Mutating an antibody Fv against a DUF5666 domain

The target is a DUF5666 domain-containing protein, possibly represented here by just one domain. The antibody addressed a strand surface bearing tyrosines and charged residues, along with nearby loops. All structures and binding outcomes were computed from models of the complex, not measured.

Target sequence: MIIKKAELKSFNATNYTATVRLADGYKVYLEDVAVARNVASAEMAAGRKVTVIFFDENNPKEAVVTAVYT

Starting antibody: VH: EVQLVESGGGLVQPGGSLRLSCAASGFTFDRYFIHWVRQAPGKGLEWVASIFAKFGDTSYADSVKGRFTISADTSKNTAYLQMNSLRAEDTAVYYCAREGSIIIRNIYIPRNPRFYWGQGTLVTVSS VL: DIQMTQSPSSLSASVGDRVTITCRASQSIDNYLAWYQQKPGKAPKLLIYSTDNLESGVPSRFSGSRSGTDFTLTISSLQPEDFATYYCQQDYFDPPTFGQGTKVEIK

Predicted starting complex, target first:
């Protein structure tokens, strides 16, 4: 399990999923990342910084946005 | 086949403006970074600006910030470089380049960073 | 910004010679290094990506290798069409950065 910082690029409130750009030194955009239901949809504005938990580093489908922190 | 065709270069006086175009084909335009890289006569390669068209993410070299603007029109598969307040040191061949690959799905991360280049367009800034 | 220090800046060689060009990154860039060939009046042409992967259509006499942050382009037997300037490039960190170039000249 690993935690990465990302920038929120878009949010789908119907599915509670997000597209994020990872903040580590590699240009990576992940689509359809689940957003933890306890994060309010009002916090999910484009440009905000988020934390993403990867339950399996080798399977990005096992990832969740857990917080908005800036 | 990936193709990038630059246009819009020419002779311009210092302080003038010029807009370069980069017409792209052979790939999904808004899924890759597009870069402008310039090369002054007899000199090496200098990165100028980048755009990721899907989200409008842009970045600029310090030497051009505030003077140059990169933009994209996804309906035309074309990137632009608006160059204002041109100086003699901006004289160069300007290349458009596509970055190799970007992860836009959550299944795989292709690790294939590389540039594919257009043929360049010459910008000459002189009196 | 990641500095890419390329050496030598120029070299003279004969057809058939083995040529080695090195590029050092100022910090780890993993394997995200590319090598380009540029002939006068032409755009750079991709030779090698991700350190040691040969681009389609590039002759097998070109190869790449890595030791830590030191990257090497090797031409095993120099051909007349290989006289050009060679650049390394990292694209692990923004902005992408280039080595200063190595001009390979006929002796």
């Amino acid at each position: 399990m690993i935690i990465k910082k990302a920038e929120l690029k878009s949010f789908n409130a119907t599915n509670y999923t997000a597209t994020v750009r990872l903040a580590d030194g590699y240009k990576v955009y992940l689509e359809d990342v689940a957003v933890a239901r306890n994060v309010a949809s009002a916090e999910m504005a484009a440009g905000r910084k988020v934390t993403v938990i990867f339950f399996d580093e080798n399977n990005p489908k096992e990832a969740v946005v857990t917080a908005v922190y800036t | 086949e990936v193709q990038l065709v630059e246009s819009g270069g020419g002779l311009v006086q210092p302080g003038g403006s010029l807009r370069l175009s980069c017409a792209a084909s052979g790939f999904t335009f808004d899924r890759y970074f597009i870069h402008w890289v310039r090369q002054a006569p007899g000199k090496g390669l200098e990165w100028v600006a980048s755009i990721f068209a899907k989200f409008g993410d842009t970045s600029y070299a310090d030497s051009v910030k505030g003077r140059f603007t990169i933009s994209a029109d996804t309906s035309k598969n074309t990137a632009y470089l608006q160059m204002n307040s041109l100086r003699a040191e901006d004289t160069a061949v300007y290349y458009c380049a596509r970055e190799g690959s970007i992860i836009i799905r959550n299944i795989y991360i292709p690790r294939n960073p590389r540039f594919y280049w257009g043929q360049g367009t010459l910008v000459t800034v002189s009196s | 910004d990641i500095q890419m220090t390329q050496s030598p800046s120029s070299l003279s060689a004969s057809v058939g010679d083995r040529v080695t060009i090195t590029c050092r990154a100022s910090q780890s860039i993993d394997n995200y290094l590319a090598w380009y060939q540029q002939k006068p009046g032409k755009a750079p042409k991709l030779l090698i990506y991700s350190t040691d992967n040969l681009e389609s259509g590039v002759p097998s006499r070109f190869s790449g290798s890595r030791s830590g942050t030191d990257f090497t382009l090797t031409i095993s037997s120099l051909q007349p069409e290989d006289f050009a300037t060679y650049y390394c490039q990292q694209d692990y960190f923004d902005p992408p950065t280039f080595g200063q170039g190595t001009k390979v000249e006929i002796k």

Antibody residues carry H: for the heavy chain or L: for the light chain, and target residues have no prefix. Numbering is sequential along each chain.

In the starting model, H:F33, H:F52 and H:F55 gathered around Y29, while L:Y32 and L:Y92 lay against Y26. Acidic antibody residues paired with K9, R21 and K27, and H:R31 and H:K54 paired with E31. The long CDR-H3 loop reached Y29 and K61.

The first variant, H:Y108W + H:P110F + L:F93G, came out ahead of the start in the prediction. Neither original heavy-chain residue had touched the target consistently. In a shifted pose, H:W108 and H:F110 made backbone-to-backbone hydrogen bonds with Y29 and K27, respectively, much as neighboring strands do in a sheet. The tryptophan also packed against and hydrogen bonded to E31, and the phenylalanine lay against K27 and Y29. L:93 remained peripheral, and H:K54 lost its salt bridge. Replacing proline frees a backbone NH, which may have helped the pairing, though the mutations were not separated here. All three were carried forward.

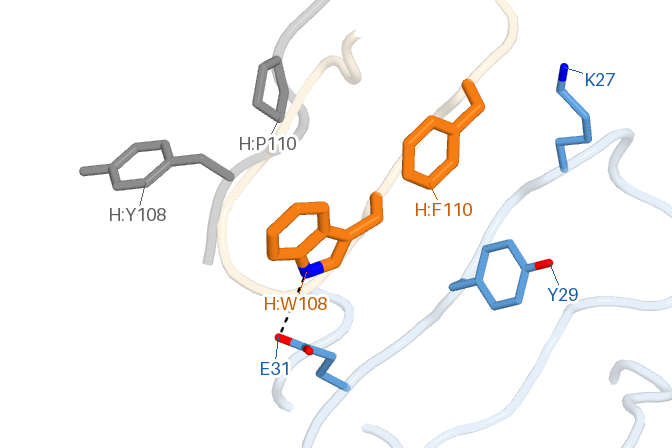
H:Y108W and H:P110F with K27, Y29 and E31, the old binder overlaid on the new pose, with old side chains gray, new ones orange and target residues blue. These views use one predicted model apiece and draw its polar contacts as dashes; the description keeps to bonds found in a majority of the models.

For H:W108T + L:Y92N + L:G93A, the predicted effect was negative. Threonine retained none of the tryptophan's steady contacts with Y29 and E31, while both light-chain positions only grazed the target before and after. The small side chain probably could not cover the same surface. The variant was dropped.

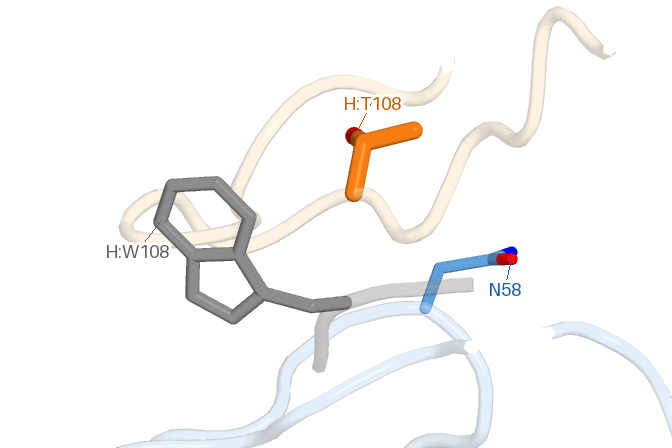
H:W108T with N58, the old binder overlaid on the new pose.

H:W108Y + L:P96G was predicted to be deleterious and was discarded. Tyrosine preserved the backbone pairing with Y29 and packed against Y29 and E31, but lacked the hydrogen bond to E31. L:96 lost its faint contact with Y26. Either the missing bond or a more flexible CDR-L3 could have been responsible.

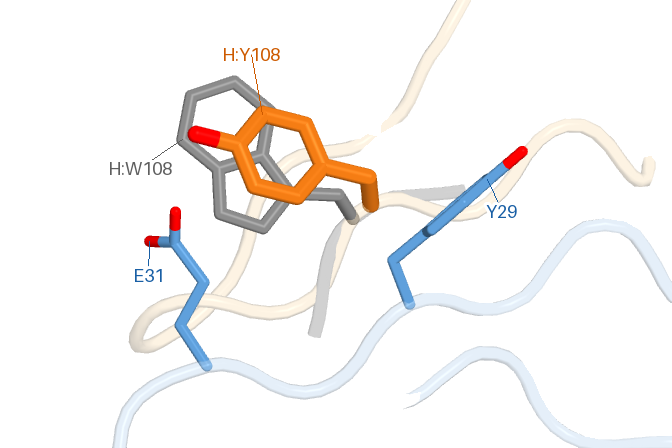
H:W108Y with Y29 and E31.

The combination H:R31D + H:F33I + H:F115D fell behind in the prediction and was not kept. H:R31D replaced a salt-bridge partner of E31 with a like charge that made no steady contact. Isoleucine merely brushed K27, where the H:F33 ring had packed against both K27 and Y29. H:115 stayed off the interface. The lost charge pair and lost packing were both plausible costs.

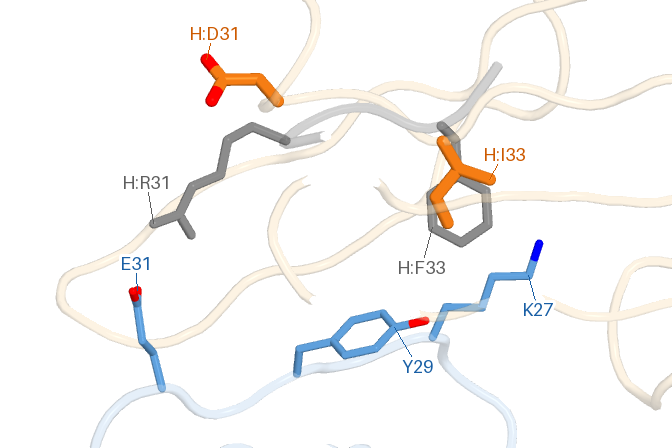
H:F33I and H:R31D with K27, Y29 and E31.

H:W108Y + L:G93S was predicted to destabilize the complex and was set aside. Tyrosine again paired with the Y29 backbone, but here neither packed against nor hydrogen bonded to E31, and serine made no steady contact. H:K54 regained its salt bridge, apparently without compensating. The two tyrosine variants suggested that tryptophan suited this spot better, although each carried a second mutation.

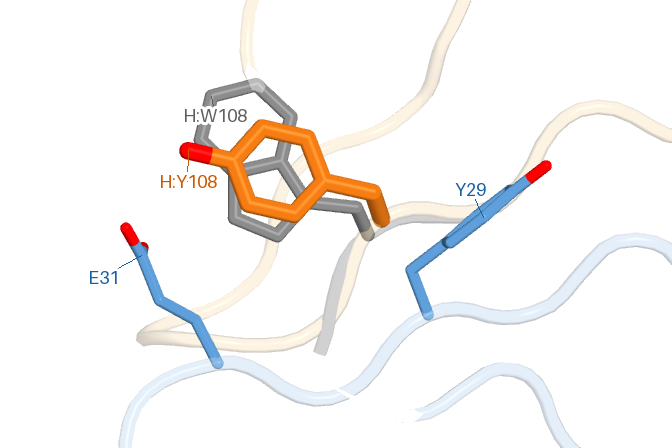
H:W108Y with Y29 and E31.

The predicted effect of H:S101P was positive, and it joined the best design so far. Neither serine nor proline contacted the target steadily, so contacts did not explain the gain. Proline restricts the backbone and may have helped hold CDR-H3 in a suitable shape.

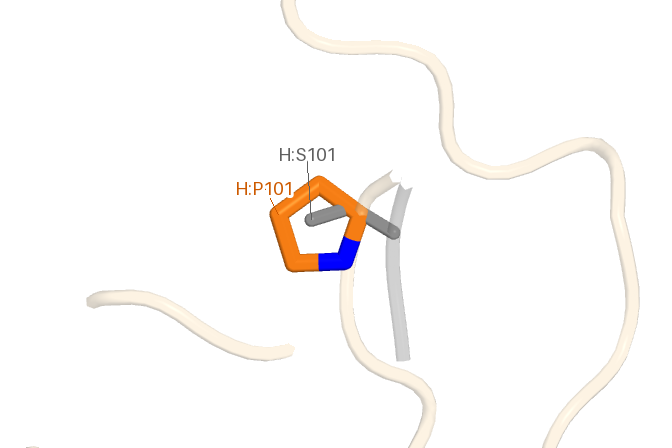
H:S101P, with no target residue near enough to be drawn.

L:D94A was predicted to be neutral and was not adopted. In this background the aspartate packed against Y26, without the salt bridges seen at the start, and alanine did the same. The charge seemed dispensable here.

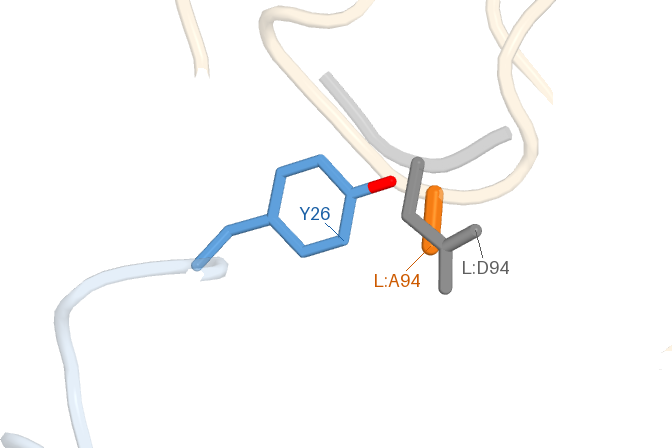
L:D94A with Y26.

H:F52I + H:K54R was predicted to be beneficial. Arginine formed a salt bridge with E31, where lysine had no steady contact in the preceding design. Isoleucine only skimmed Y29, giving up the phenylalanine's packing, but H:D57 now packed against Y29 and H:F55 against E31. Arginine's longer reach and broad charged group may have suited E31, though its contribution was not isolated. Both mutations entered the best design so far.

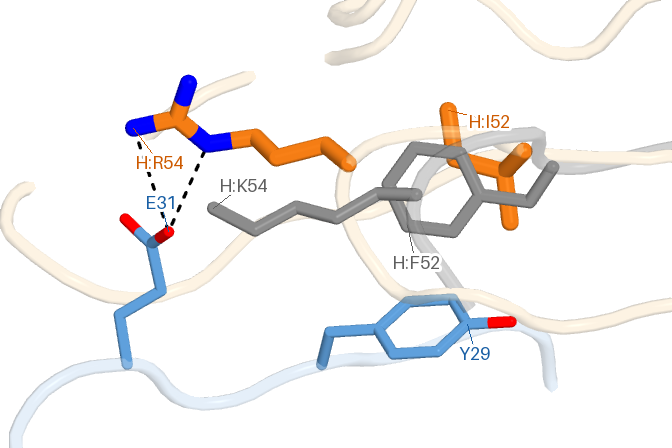
H:F52I and H:K54R with Y29 and E31.

The reversion H:F110P had a strongly negative predicted effect and was rejected. Proline lost the backbone bond to K27 and the packing against K27 and Y29. The pose shifted, and the backbone bonds from H:W108 to Y29 and H:N106 to E31 disappeared too. Lacking both an NH and an aromatic ring, proline probably undid the pairing along this stretch. This single change supported the importance of H:F110.

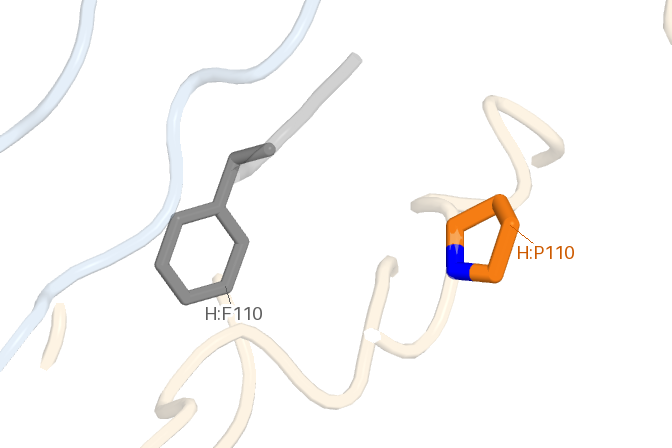
H:F110P, the old binder overlaid on the new pose, with no target residue near enough to be drawn.

H:R111T + L:N53T came out far behind in the prediction and was also left out. H:R111 had packed against Y26, whereas threonine made no steady contact, and L:53 was off the interface in both forms. The pose moved, breaking the bond from H:N106 to E31 and the salt bridge from H:D57 to R21. Arginine can lie along an aromatic ring, so it may have anchored this end of the loop.

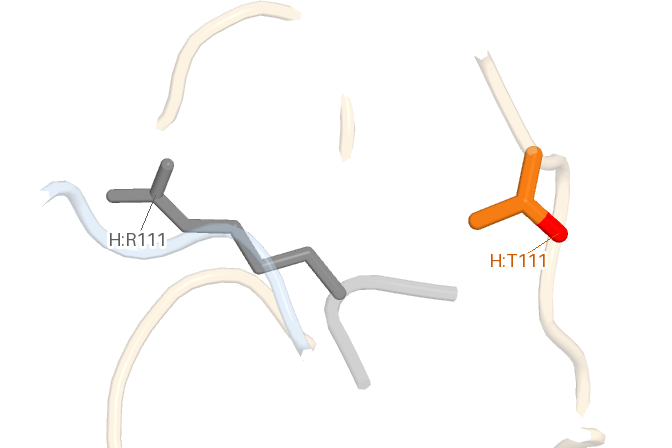
H:R111T, the old binder overlaid on the new pose, with no target residue near enough to be drawn.

H:I52A + H:R54K was predicted to destabilize the complex greatly, so it was abandoned. The local contacts did not explain this, since alanine packed against Y29 and lysine still paired with E31. However, the pose shifted, separating H:E99 from K27 and H:N106 from the E31 backbone. Shrinking H:52 may have let the antibody settle differently.

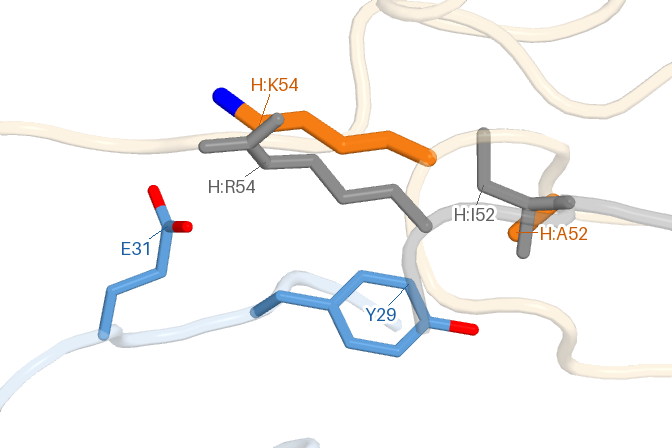
H:R54K and H:I52A with Y29 and E31.

H:D30S + L:P96L left the prediction about level and was not retained. H:30 had no steady contact either way. Leucine packed against Y26, where proline had just grazed K27, but L:Y92 lost its packing on Y26 and L:D94 its salt bridge with R21. The gains and losses may have cancelled.

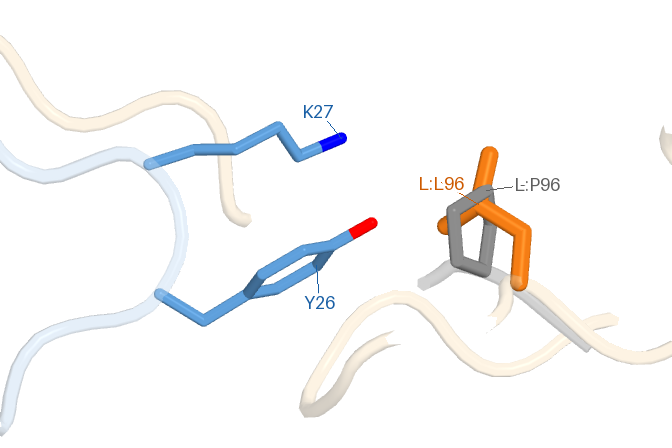
L:P96L with Y26 and K27.

H:I104Y was predicted to be neutral and was not taken up. Tyrosine added a hydrogen bond to the N58 backbone, where isoleucine had no steady contact, and H:R105 came against P60. Such peripheral contacts may offer little over interactions with water.

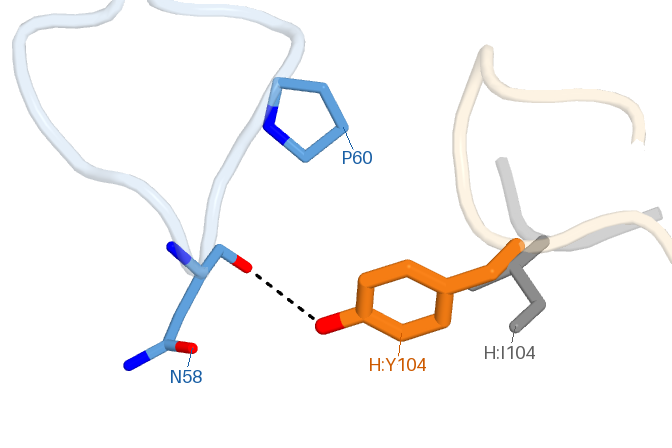
H:I104Y with N58 and P60.

For H:F55R + H:W108T, the predicted effect was severely negative, and the variant was discarded. It removed the H:F55 ring from T19, Y29 and E31, together with the tryptophan beside E31. No reliable pose emerged, so new contacts could not be assessed. Losing two aromatic side chains around the same patch was a likely cause.

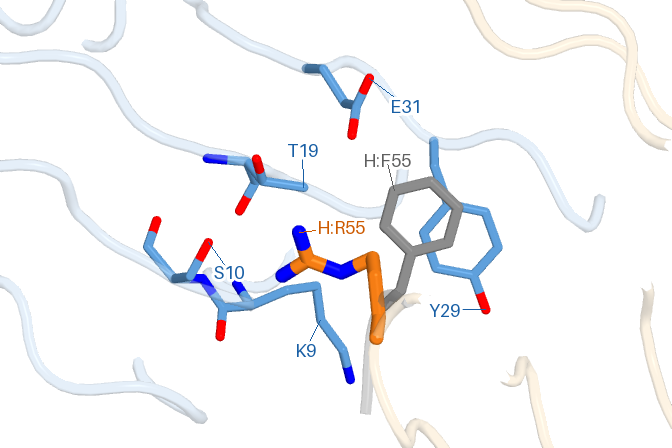
H:F55R with K9, S10, T19, Y29 and E31, the variant overlaid on the earlier design's pose.

H:R105E + L:D91N made little predicted difference and was not carried forward. Glutamate packed against K61, removing the like-charge pairing of arginine with that lysine. Meanwhile, asparagine gave up the L:D91 salt bridge and scarcely reached K27. One electrostatic change may have offset the other.

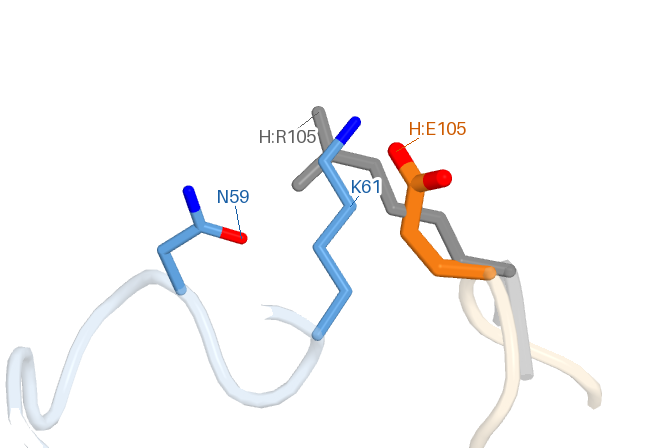
H:R105E with N59 and K61.

The best design overall combined H:F52I + H:K54R + H:S101P + H:Y108W + H:P110F + L:F93G. It came out far ahead of the start in the prediction, with moderate confidence in the modelled interface.

Final antibody: VH: EVQLVESGGGLVQPGGSLRLSCAASGFTFDRYFIHWVRQAPGKGLEWVASIIARFGDTSYADSVKGRFTISADTSKNTAYLQMNSLRAEDTAVYYCAREGPIIIRNIWIFRNPRFYWGQGTLVTVSS VL: DIQMTQSPSSLSASVGDRVTITCRASQSIDNYLAWYQQKPGKAPKLLIYSTDNLESGVPSRFSGSRSGTDFTLTISSLQPEDFATYYCQQDYGDPPTFGQGTKVEIK

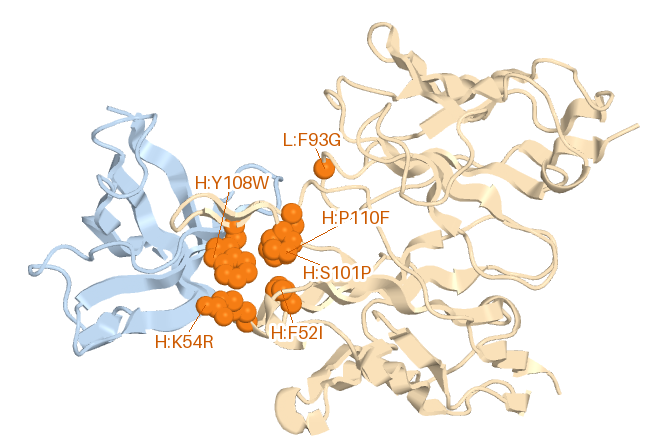
The whole final complex, with the target pale blue, the binder pale orange and side chains that differ from the start as orange spheres.

For this target, the predictions favor a CDR-H3 that pairs its backbone with K27, Y29 and E31 through H:F110, H:W108 and H:N106. They favor phenylalanine at H:110, tryptophan at H:108, proline at H:101, and arginine at H:111 against Y26. Around Y29, the preferred design kept aromatic rings at H:33 and H:55 and paired isoleucine at H:52 with arginine at H:54 facing E31. Acids at H:57, H:99 and L:91 complemented K9, R21 and K27. Many of these preferences rest on combined mutations or modelled contacts alone, while H:104 and L:94 appeared tolerant of the changes tried. The predictions argue most directly against proline at H:110, and more tentatively against shrinking the side chains that cover Y26, Y29 and E31.